Scientist: The starting design is an antibody Fv against a putative bacterial pre-16S rRNA nuclease.

The target sequence is: MPESKPNGRILALDLGRRRVGSAVSDELGITAQGLECFEIRGRQGLLARIKEYQQRFPITAIVLGKPSHLDGSPTGLSRMVEETKIFLERRLQLPVHLYDERFTSKIAQQSLHQSGIKLKNNKCLLDKTAATIILTDYLKDHAAS

The starting design is: VH: QVQLQESGPGLVKPSETLSLTCTVSGFSVSEYNLHWVRQAPGKGLEWLGVIAAGVYTDYNTPFTSRLTISVDTSKNQFSLKLSSVTAADTAVYYCARSIRTYLDHWGQGTLVTVSS VL: EIVLTQSPDFQSVTPKEKVTITCRASQSVSSYLHWYQQKPDQSPKLLIKHATQLVSGIPSRFSGSGSGTDFTLTINSLEAEDAATYYCQQFSGSTYTFGQGTKLEIK

In silico complex, binder last:
């Protein structure tokens, strides 16, 4: 493996309108493990949940999935993610990275469908799977550096 | 070692279906996003489509009615079928891999000529 | 559809000179703009990802800059082996698009 890995973990969040999916890296920064999904209770509720994760894992960075726009115009969700990055960086004093997730929800939906899982009954699993994909892709993209 | 290799017929008759296969090694076809890109002689690169993580397909708009990309995980291959070809489809066809937004590994390319 | 327009289309250059190639997007692509080198009869090779990030194994004479709509690839001290066609590429709106290419030749 490259340089000695810190004991830190990377936390990935898939921010939806009503729910957040979460995933965490292993200690080596190679694989991603889905954690859970939870309902959004505003910025303070999100912060509180991340602080709970910090008690369970030595979180050293956060990755937020960012939906891309065709022309870069603001959207409610995309702008909300950018504002959340700033809020979390300030409150947690951790790096928060935005990461493009254009395909992530579609991949998660189709993977679960191919496994015979009905999405209507498994929205939490969908969100968790999407967060896992975000983190897996982030780790692969940054492994070469 | 990551490798991608295109294969298939080099000559296809007009109105028929162009069919190519890309065999990959050093990774599983389901782990990455896999693309077809072509380049007509003396011209630039044209993105055709992607199969993302072996499950989700998306195609460049001009090709949505003619292009099918599929995967065979047991052979670690993915394929292109382009129907109703004309001389305008003569090109070098590349398969390539991405994690997200950029194509980090490319095959060698294979020339397909559409001619009577 | 986002159009990427490169400038110039062609440039004849002398070794050791600084070379600048531009790519302009018709709409913002943020930092999702990537650069490739294609030598004659070869497949493209990724040089720079995310506008500015040099890919491992690529010589440090290559650099990238820009964000939004205006992007630049710079070769600080041109080597003879840098004669090639260069493409920018973006991902947006579920599509990948390439610029028309810039061909560099050695004088």
């Amino acid at each position: 493996m490259p340089e000695s890995k810190p004991n830190g973990r990377i936390l990935a969040l898939d921010l939806g309108r009503r729910r957040v999916g979460s995933a965490v890296s292993d200690e080596l920064g190679i694989t991603a493990q889905g954690l859970e999904c939870f309902e959004i209770r505003g910025r303070q509720g999100l912060l509180a949940r991340i602080k709970e994760y910090q008690q369970r894992f030595p979180i050293t960075a956060i990755v937020l999935g960012k939906p891309s726009h065709l022309d870069g115009s603001p959207t409610g969700l995309s702008r909300m993610v950018e504002e959340t990055k700033i809020f979390l960086e300030r409150r947690l004093q951790l790096p928060v990275h935005l990461y493009d997730e254009r395909f992530t929800s579609k991949i998660a939906q189709q993977s679960l469908h191919q496994s015979g899982i009905k999405l209507k009954n498994n929205k939490c699993l969908l969100d968790k799977t999407a967060a896992t994909i975000i983190l897996t892709d982030y780790l692969k993209d940054h492994a070469a550096s | 070692q990551v490798q991608l290799q295109e294969s298939g017929p080099g000559l296809v008759k007009p109105s028929e279906t162009l069919s190519l296969t890309c065999t990959v090694s050093g990774f599983s076809v389901s782990e990455y996003n896999l693309h077809w890109v072509r380049q007509a002689p003396g011209k630039g690169l044209e993105w055709l489509g992607v199969i993302a993580a072996g499950v989700y397909t998306d195609y460049n708009t001009p090709f949505t009615s003619r292009l099918t990309i599929s995967v065979d995980t047991s052979k670690n291959q993915f394929s292109l079928k382009l129907s109703s070809v004309t001389a305008a489809d003569t090109a070098v066809y590349y398969c390539a891999r991405s994690i997200r937004t950029y194509l980090d590994h490319w095959g060698q390319g294979t020339l397909v000529t559409v001619s009577s | 559809e986002i159009v990427l327009t490169q400038s110039p289309d062609f440039q004849s250059v002398t070794p050791k000179e600084k070379v600048t190639i531009t790519c302009r997007a018709s709409q913002s692509v943020s930092s999702y703009l990537h650069w490739y080198q294609q030598k004659p009869d070869q497949s493209p090779k990724l040089l720079i990802k995310h506008a500015t990030q040099l890919v491992s194994g690529i010589p440090s004479r290559f650099s990238g800059s820009g964000s939004g709509t205006d992007f630049t690839l710079t070769i600080n001290s041109l080597e003879a082996e840098d004669a090639a066609t260069y493409y920018c590429q973006q991902f947006s709106g579920s599509t990948y698009t390439f610029g028309q290419g810039t061909k560099l030749e050695i004088k």

How does the antibody sit?

Colleague: With each chain numbered sequentially, the heavy-chain CDR-H2 loop lies against a target helix bearing Phe103, Ile107 and Gln110. CDR-H3 reaches target Asp100, Asp137 and Asp141, while the light chain meets target Asp100, Arg102, Phe103 and Asp141. All the structures and binding outcomes here are computed predictions, with no measurements behind them.

Scientist: What happens with heavy-chain Arg100 to Lys?

Colleague: That mutant is predicted to bind worse. This CDR-H3 arginine forms salt bridges with target Asp100 and Asp137, and hydrogen bonds to target Thr104 and the Asp100 backbone. The mutant has no reliable placement. Lysine keeps the charge, but probably cannot serve as many partners as arginine's broad guanidinium group.

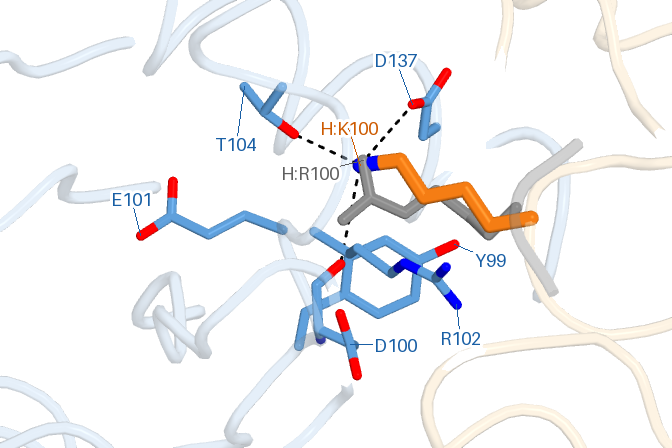
Heavy-chain Arg100 to Lys is shown with the old side chain gray, the new one orange, and target Tyr99, Asp100, Thr104 and Asp137 among the blue residues. The close-ups each come from a single predicted structure, whose polar contacts are dashed; the text follows the consensus of the predictions, so the two can differ.

Scientist: And light-chain Ser56 to Asp?

Colleague: It gives a predicted loss. The serine, in CDR-L2, has no consistent contact with the target, and the mutant's position is uncertain, so contacts don't explain the result. The starting design stays.

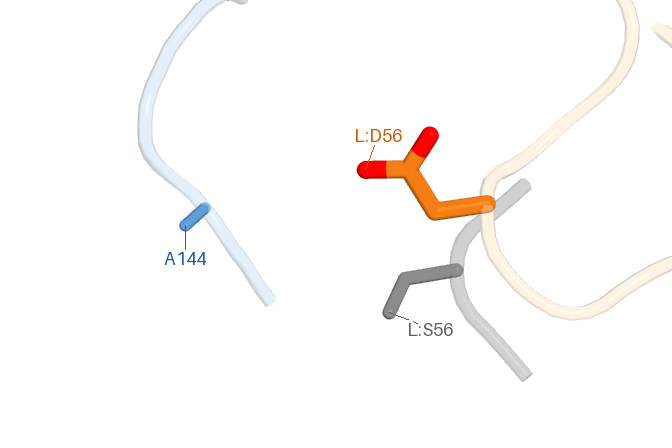
Light-chain Ser56 to Asp is shown with target Ala144.

Scientist: How about light-chain Tyr32 to Ser?

Colleague: Predicted binding is stronger, and this becomes the working design, the base for further mutations. The CDR-L1 tyrosine rests against target Asp100, whereas serine only grazes target Arg102. A rigid aromatic ring may fit poorly beside this charged loop.

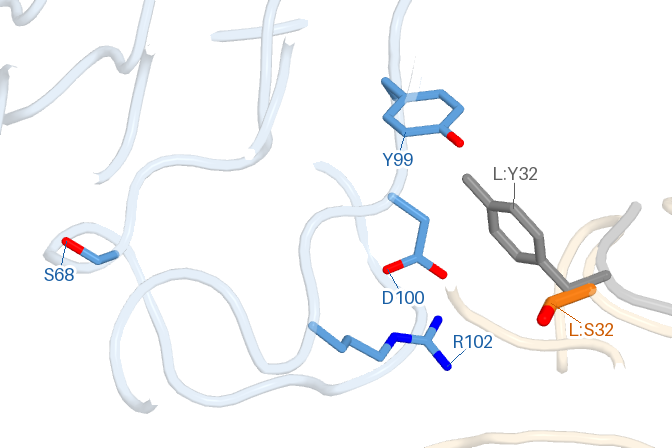
Light-chain Tyr32 to Ser is shown with target Ser68, Tyr99, Asp100 and Arg102.

Scientist: What does heavy-chain Glu31 to Ser do?

Colleague: It ranks about the same and isn't kept. Either residue at this CDR-H1 position hydrogen bonds to target Lys140 through its own backbone, which may be why the side chain matters little. A backbone bond also appears between light-chain Ser94 and target Leu70, without evident benefit.

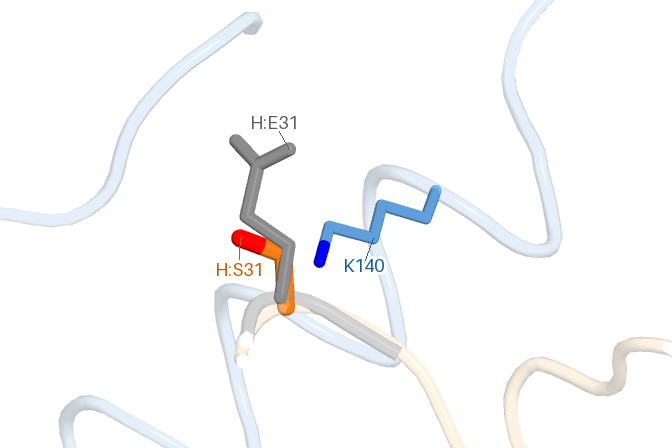
Heavy-chain Glu31 to Ser is shown with target Lys140.

Scientist: And light-chain Ser92 to Ala, in CDR-L3?

Colleague: That is a predicted gain, and it joins the working design. Serine only brushes target Arg102, while alanine's backbone hydrogen bonds to it. Heavy-chain Arg100 also gains a bond to that residue's backbone. Since a methyl group cannot hydrogen bond, the benefit may come from how the loop settles.

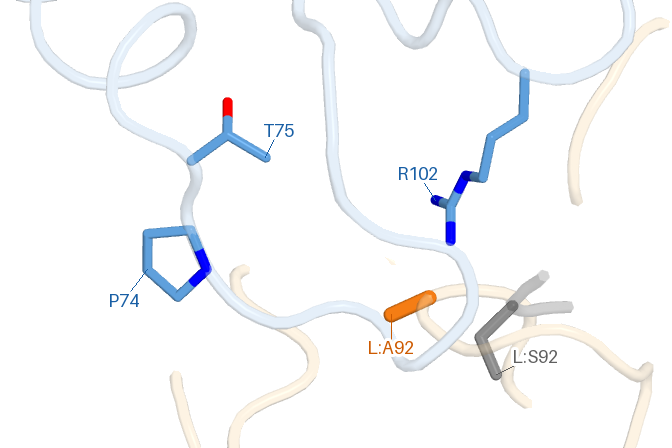
Light-chain Ser92 to Ala is shown with target Pro74, Thr75 and Arg102.

Scientist: What about its neighbour, light-chain Phe91 to Gly?

Colleague: The mutant ranks higher and is carried forward. Glycine gives up the ring's contacts with target Arg102 and Phe103 but keeps the backbone hydrogen bond to Arg102. Light-chain Tyr96 now lies against that arginine, while heavy-chain Arg100 loses its bond to the target Asp100 backbone. Removing the ring plausibly gives target Arg102 more room.

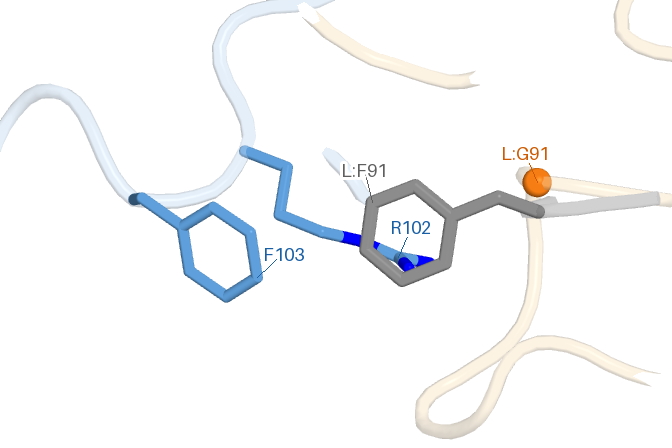
Light-chain Phe91 to Gly is shown with target Arg102 and Phe103.

Scientist: How does heavy-chain Val55 to Asn fare together with light-chain Ala92 to Trp?

Colleague: The pair is predicted to bind far worse, so both are dropped. In the working design, the valine contacts target Ile107 and Gln110, and the alanine's backbone bonds to target Arg102. The mutant cannot be placed with confidence. Polar asparagine could spoil a hydrophobic contact, or tryptophan could crowd CDR-L3, but their effects can't be separated.

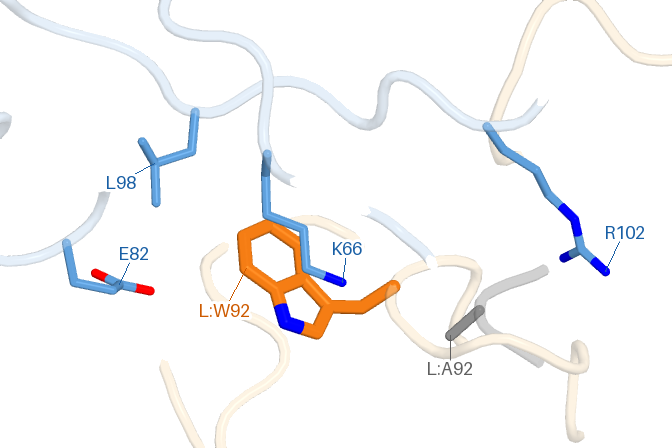
Light-chain Ala92 to Trp is shown with target Lys66, Glu82, Leu98 and Arg102.

Scientist: And heavy-chain Ala53 to Leu?

Colleague: This is predicted to improve binding, and the working design takes it. Alanine at this CDR-H2 position touches target Ile107; leucine reaches target Ile133 as well, probably filling hydrophobic space between them. CDR-H3 contacts shift too. Heavy-chain Arg100 gains a salt bridge to target Asp141 and bonds through its backbone to target Asp137, giving up hydrogen bonds to target Arg102 and Thr104. Heavy-chain Ile99 loses touch with target Asp137.

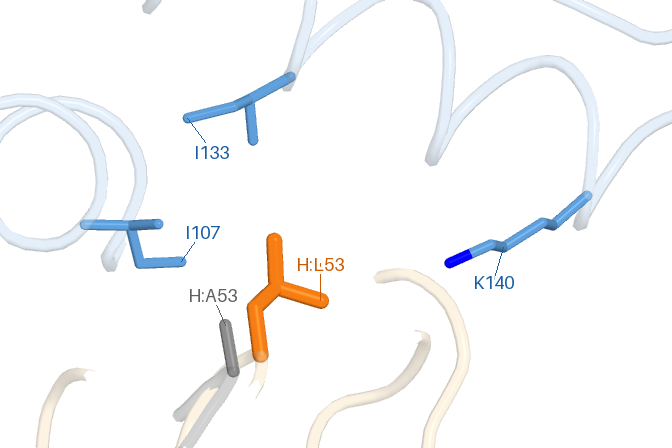
Heavy-chain Ala53 to Leu is shown with target Ile107, Ile133 and Lys140.

Scientist: What does light-chain Ser32 to Tyr do in this setting?

Colleague: Predicted binding is weaker, so serine stays. Serine makes only glancing contact with target Asp100, while tyrosine presses against it and hydrogen bonds to its backbone. However, light-chain His50 loses its packing against target Asp141. The ring may cost its neighbours more than its own contacts repay.

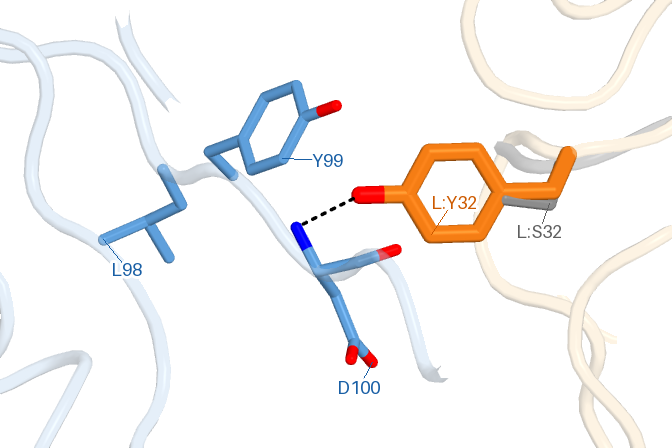
Light-chain Ser32 to Tyr is shown with target Leu98, Tyr99 and Asp100.

Scientist: How about heavy-chain Arg100 to Met?

Colleague: It ranks lower and is set aside. Methionine preserves the contacts with target Tyr99 and Asp141 and the backbone bond to target Asp137. It lacks arginine's salt bridge to Asp141 and hydrogen bond to the target Leu98 backbone, suggesting that the charged tip matters as well as the long side chain.

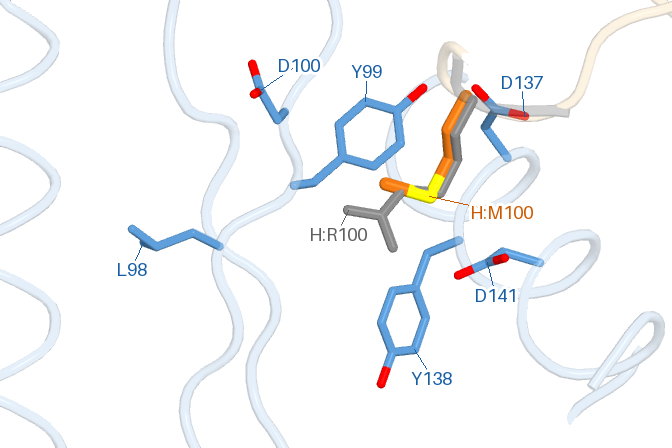
Heavy-chain Arg100 to Met is shown with target Leu98, Tyr99, Asp137 and Asp141.

Scientist: And heavy-chain Asp58 to Ile?

Colleague: Predicted binding is essentially unchanged, and aspartate remains. Both residues lie against target Phe103 from CDR-H2. Isoleucine might seem the better partner for an aromatic ring, but heavy-chain Val50 loses its contact with that ring, perhaps cancelling any benefit.

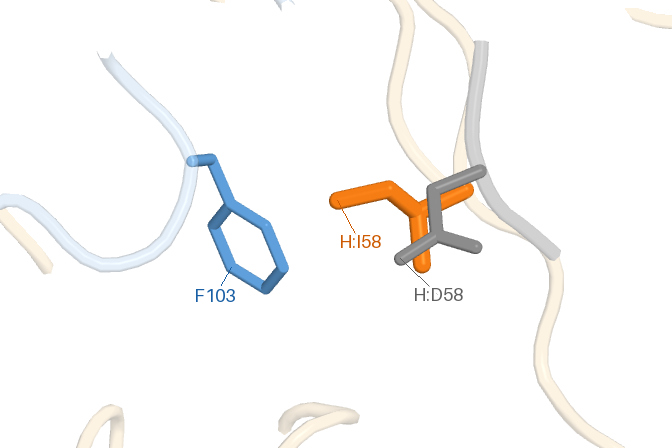
Heavy-chain Asp58 to Ile is shown with target Phe103.

Scientist: What happens with light-chain Ser32 to Lys?

Colleague: It ranks about level with the working design, which keeps serine. Where serine scarcely meets target Asp100, lysine lies against it, forms a salt bridge and bonds to its backbone. The cost of ordering a flexible side chain and stripping water from the charges may offset those bonds. Since lysine is tolerated, tyrosine's difficulty here seems to concern shape more than length.

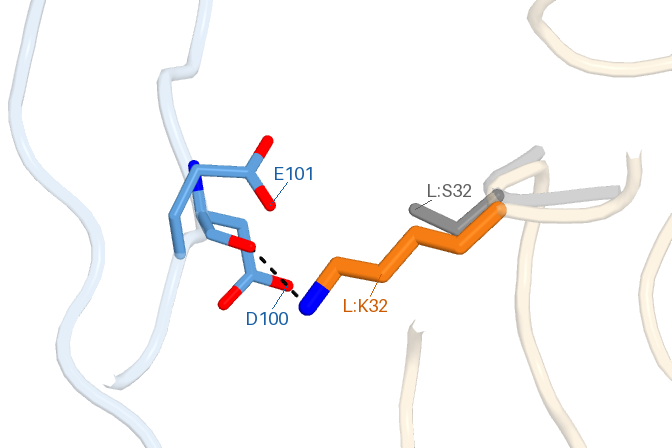
Light-chain Ser32 to Lys is shown with target Asp100 and Glu101.

Scientist: And heavy-chain Arg100 to Lys, on the present working design?

Colleague: The mutation is predicted to impair binding, so arginine stays. Lysine keeps the salt bridge to target Asp141, the contact with target Tyr99 and the backbone bond to target Asp137. The hydrogen bond to the target Leu98 backbone is missing, as with methionine. Arginine's advantage may be that it reaches Leu98 and Asp141 at once.

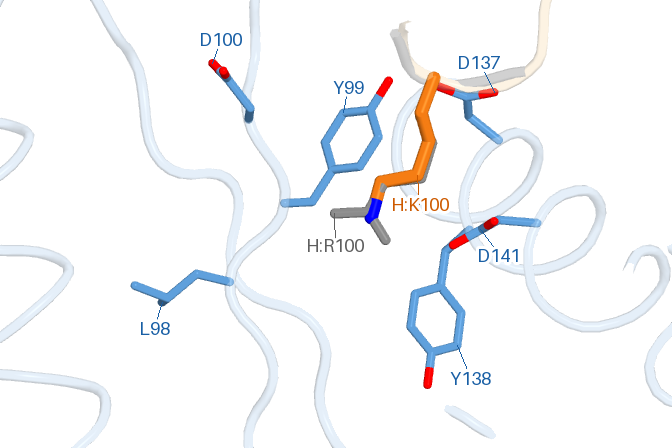
Heavy-chain Arg100 to Lys is shown with target Leu98, Tyr99, Asp137 and Asp141.

Scientist: What about light-chain His50 to Ser?

Colleague: There is no clear predicted change, and it isn't adopted. The CDR-L2 histidine touches and hydrogen bonds to target Asp141, whereas serine makes no lasting contact. Heavy-chain Thr101 picks up a contact with target Glu101, which may compensate, or the other partners of Asp141 may suffice.

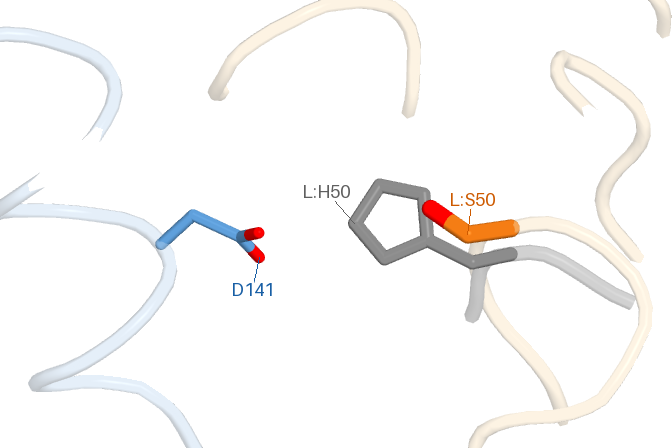
Light-chain His50 to Ser is shown with target Asp141.

Scientist: How does light-chain Ala92 to Ser fare together with light-chain Thr95 to Pro?

Colleague: The pair is predicted to bind better, and both enter the working design. Alanine's backbone bond, by now to target Ser68, gives way to serine's faint contact with target Arg102. Neither threonine nor proline steadily touches the target. Heavy-chain Thr101 gains packing and a hydrogen bond with target Asp100, while light-chain Gly93 loses its backbone bond to target Arg102. Proline might stiffen CDR-L3 in a useful shape, but neither mutation is tested alone in this setting, so the credit belongs to the pair.

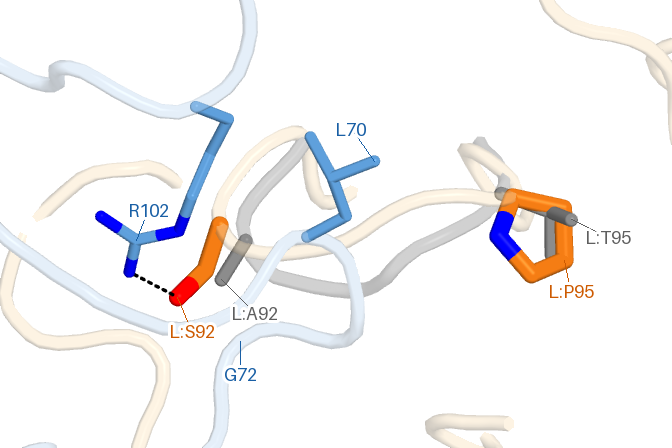
Light-chain Ala92 to Ser and Thr95 to Pro are shown with target Leu70, Gly72 and Arg102.

Scientist: Which design comes out best overall?

Colleague: That one, which ranks far higher than the start and has a confidently predicted interface. It carries heavy-chain Leu53 and light-chain Ser32, Gly91 and Pro95, with light-chain position 92 back at its original serine.

Its sequence is: VH: QVQLQESGPGLVKPSETLSLTCTVSGFSVSEYNLHWVRQAPGKGLEWLGVIALGVYTDYNTPFTSRLTISVDTSKNQFSLKLSSVTAADTAVYYCARSIRTYLDHWGQGTLVTVSS VL: EIVLTQSPDFQSVTPKEKVTITCRASQSVSSSLHWYQQKPDQSPKLLIKHATQLVSGIPSRFSGSGSGTDFTLTINSLEAEDAATYYCQQGSGSPYTFGQGTKLEIK

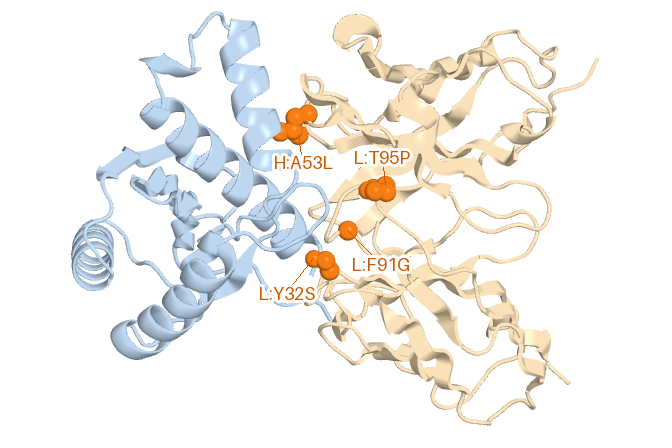
The whole final complex is shown with the target pale blue, the binder pale orange, and side chains that differ from the start as orange spheres.

Scientist: So what does this target want from a binder?

Colleague: The predictions favor hydrophobic and aromatic side chains over target Phe103, Ile107 and Ile133. Heavy-chain Val50, Ala52, Leu53, Val55 and Tyr56 supply them, with leucine's reach preferred to alanine's at position 53.

They also favor arginine at heavy-chain position 100, linking the target Leu98 backbone to target Asp141. Polar partners surround the target's acids: heavy-chain Tyr102 and light-chain Lys49 and His50 meet Asp141, though the histidine is replaceable, while heavy-chain Thr101 and light-chain Ser32 meet Asp100. In light-chain CDR-L3, the preference is for glycine at 91 and for Ser92 paired with Pro95.

The choices predicted to weaken binding are lysine or methionine at heavy-chain 100, tyrosine at light-chain 32, phenylalanine at light-chain 91, aspartate at light-chain 56, and heavy-chain Asn55 combined with light-chain Trp92. Beside the target loop carrying Asp100 and Arg102, the predictions favor leaving room at light-chain 32 and 91, even where a ring would add contacts.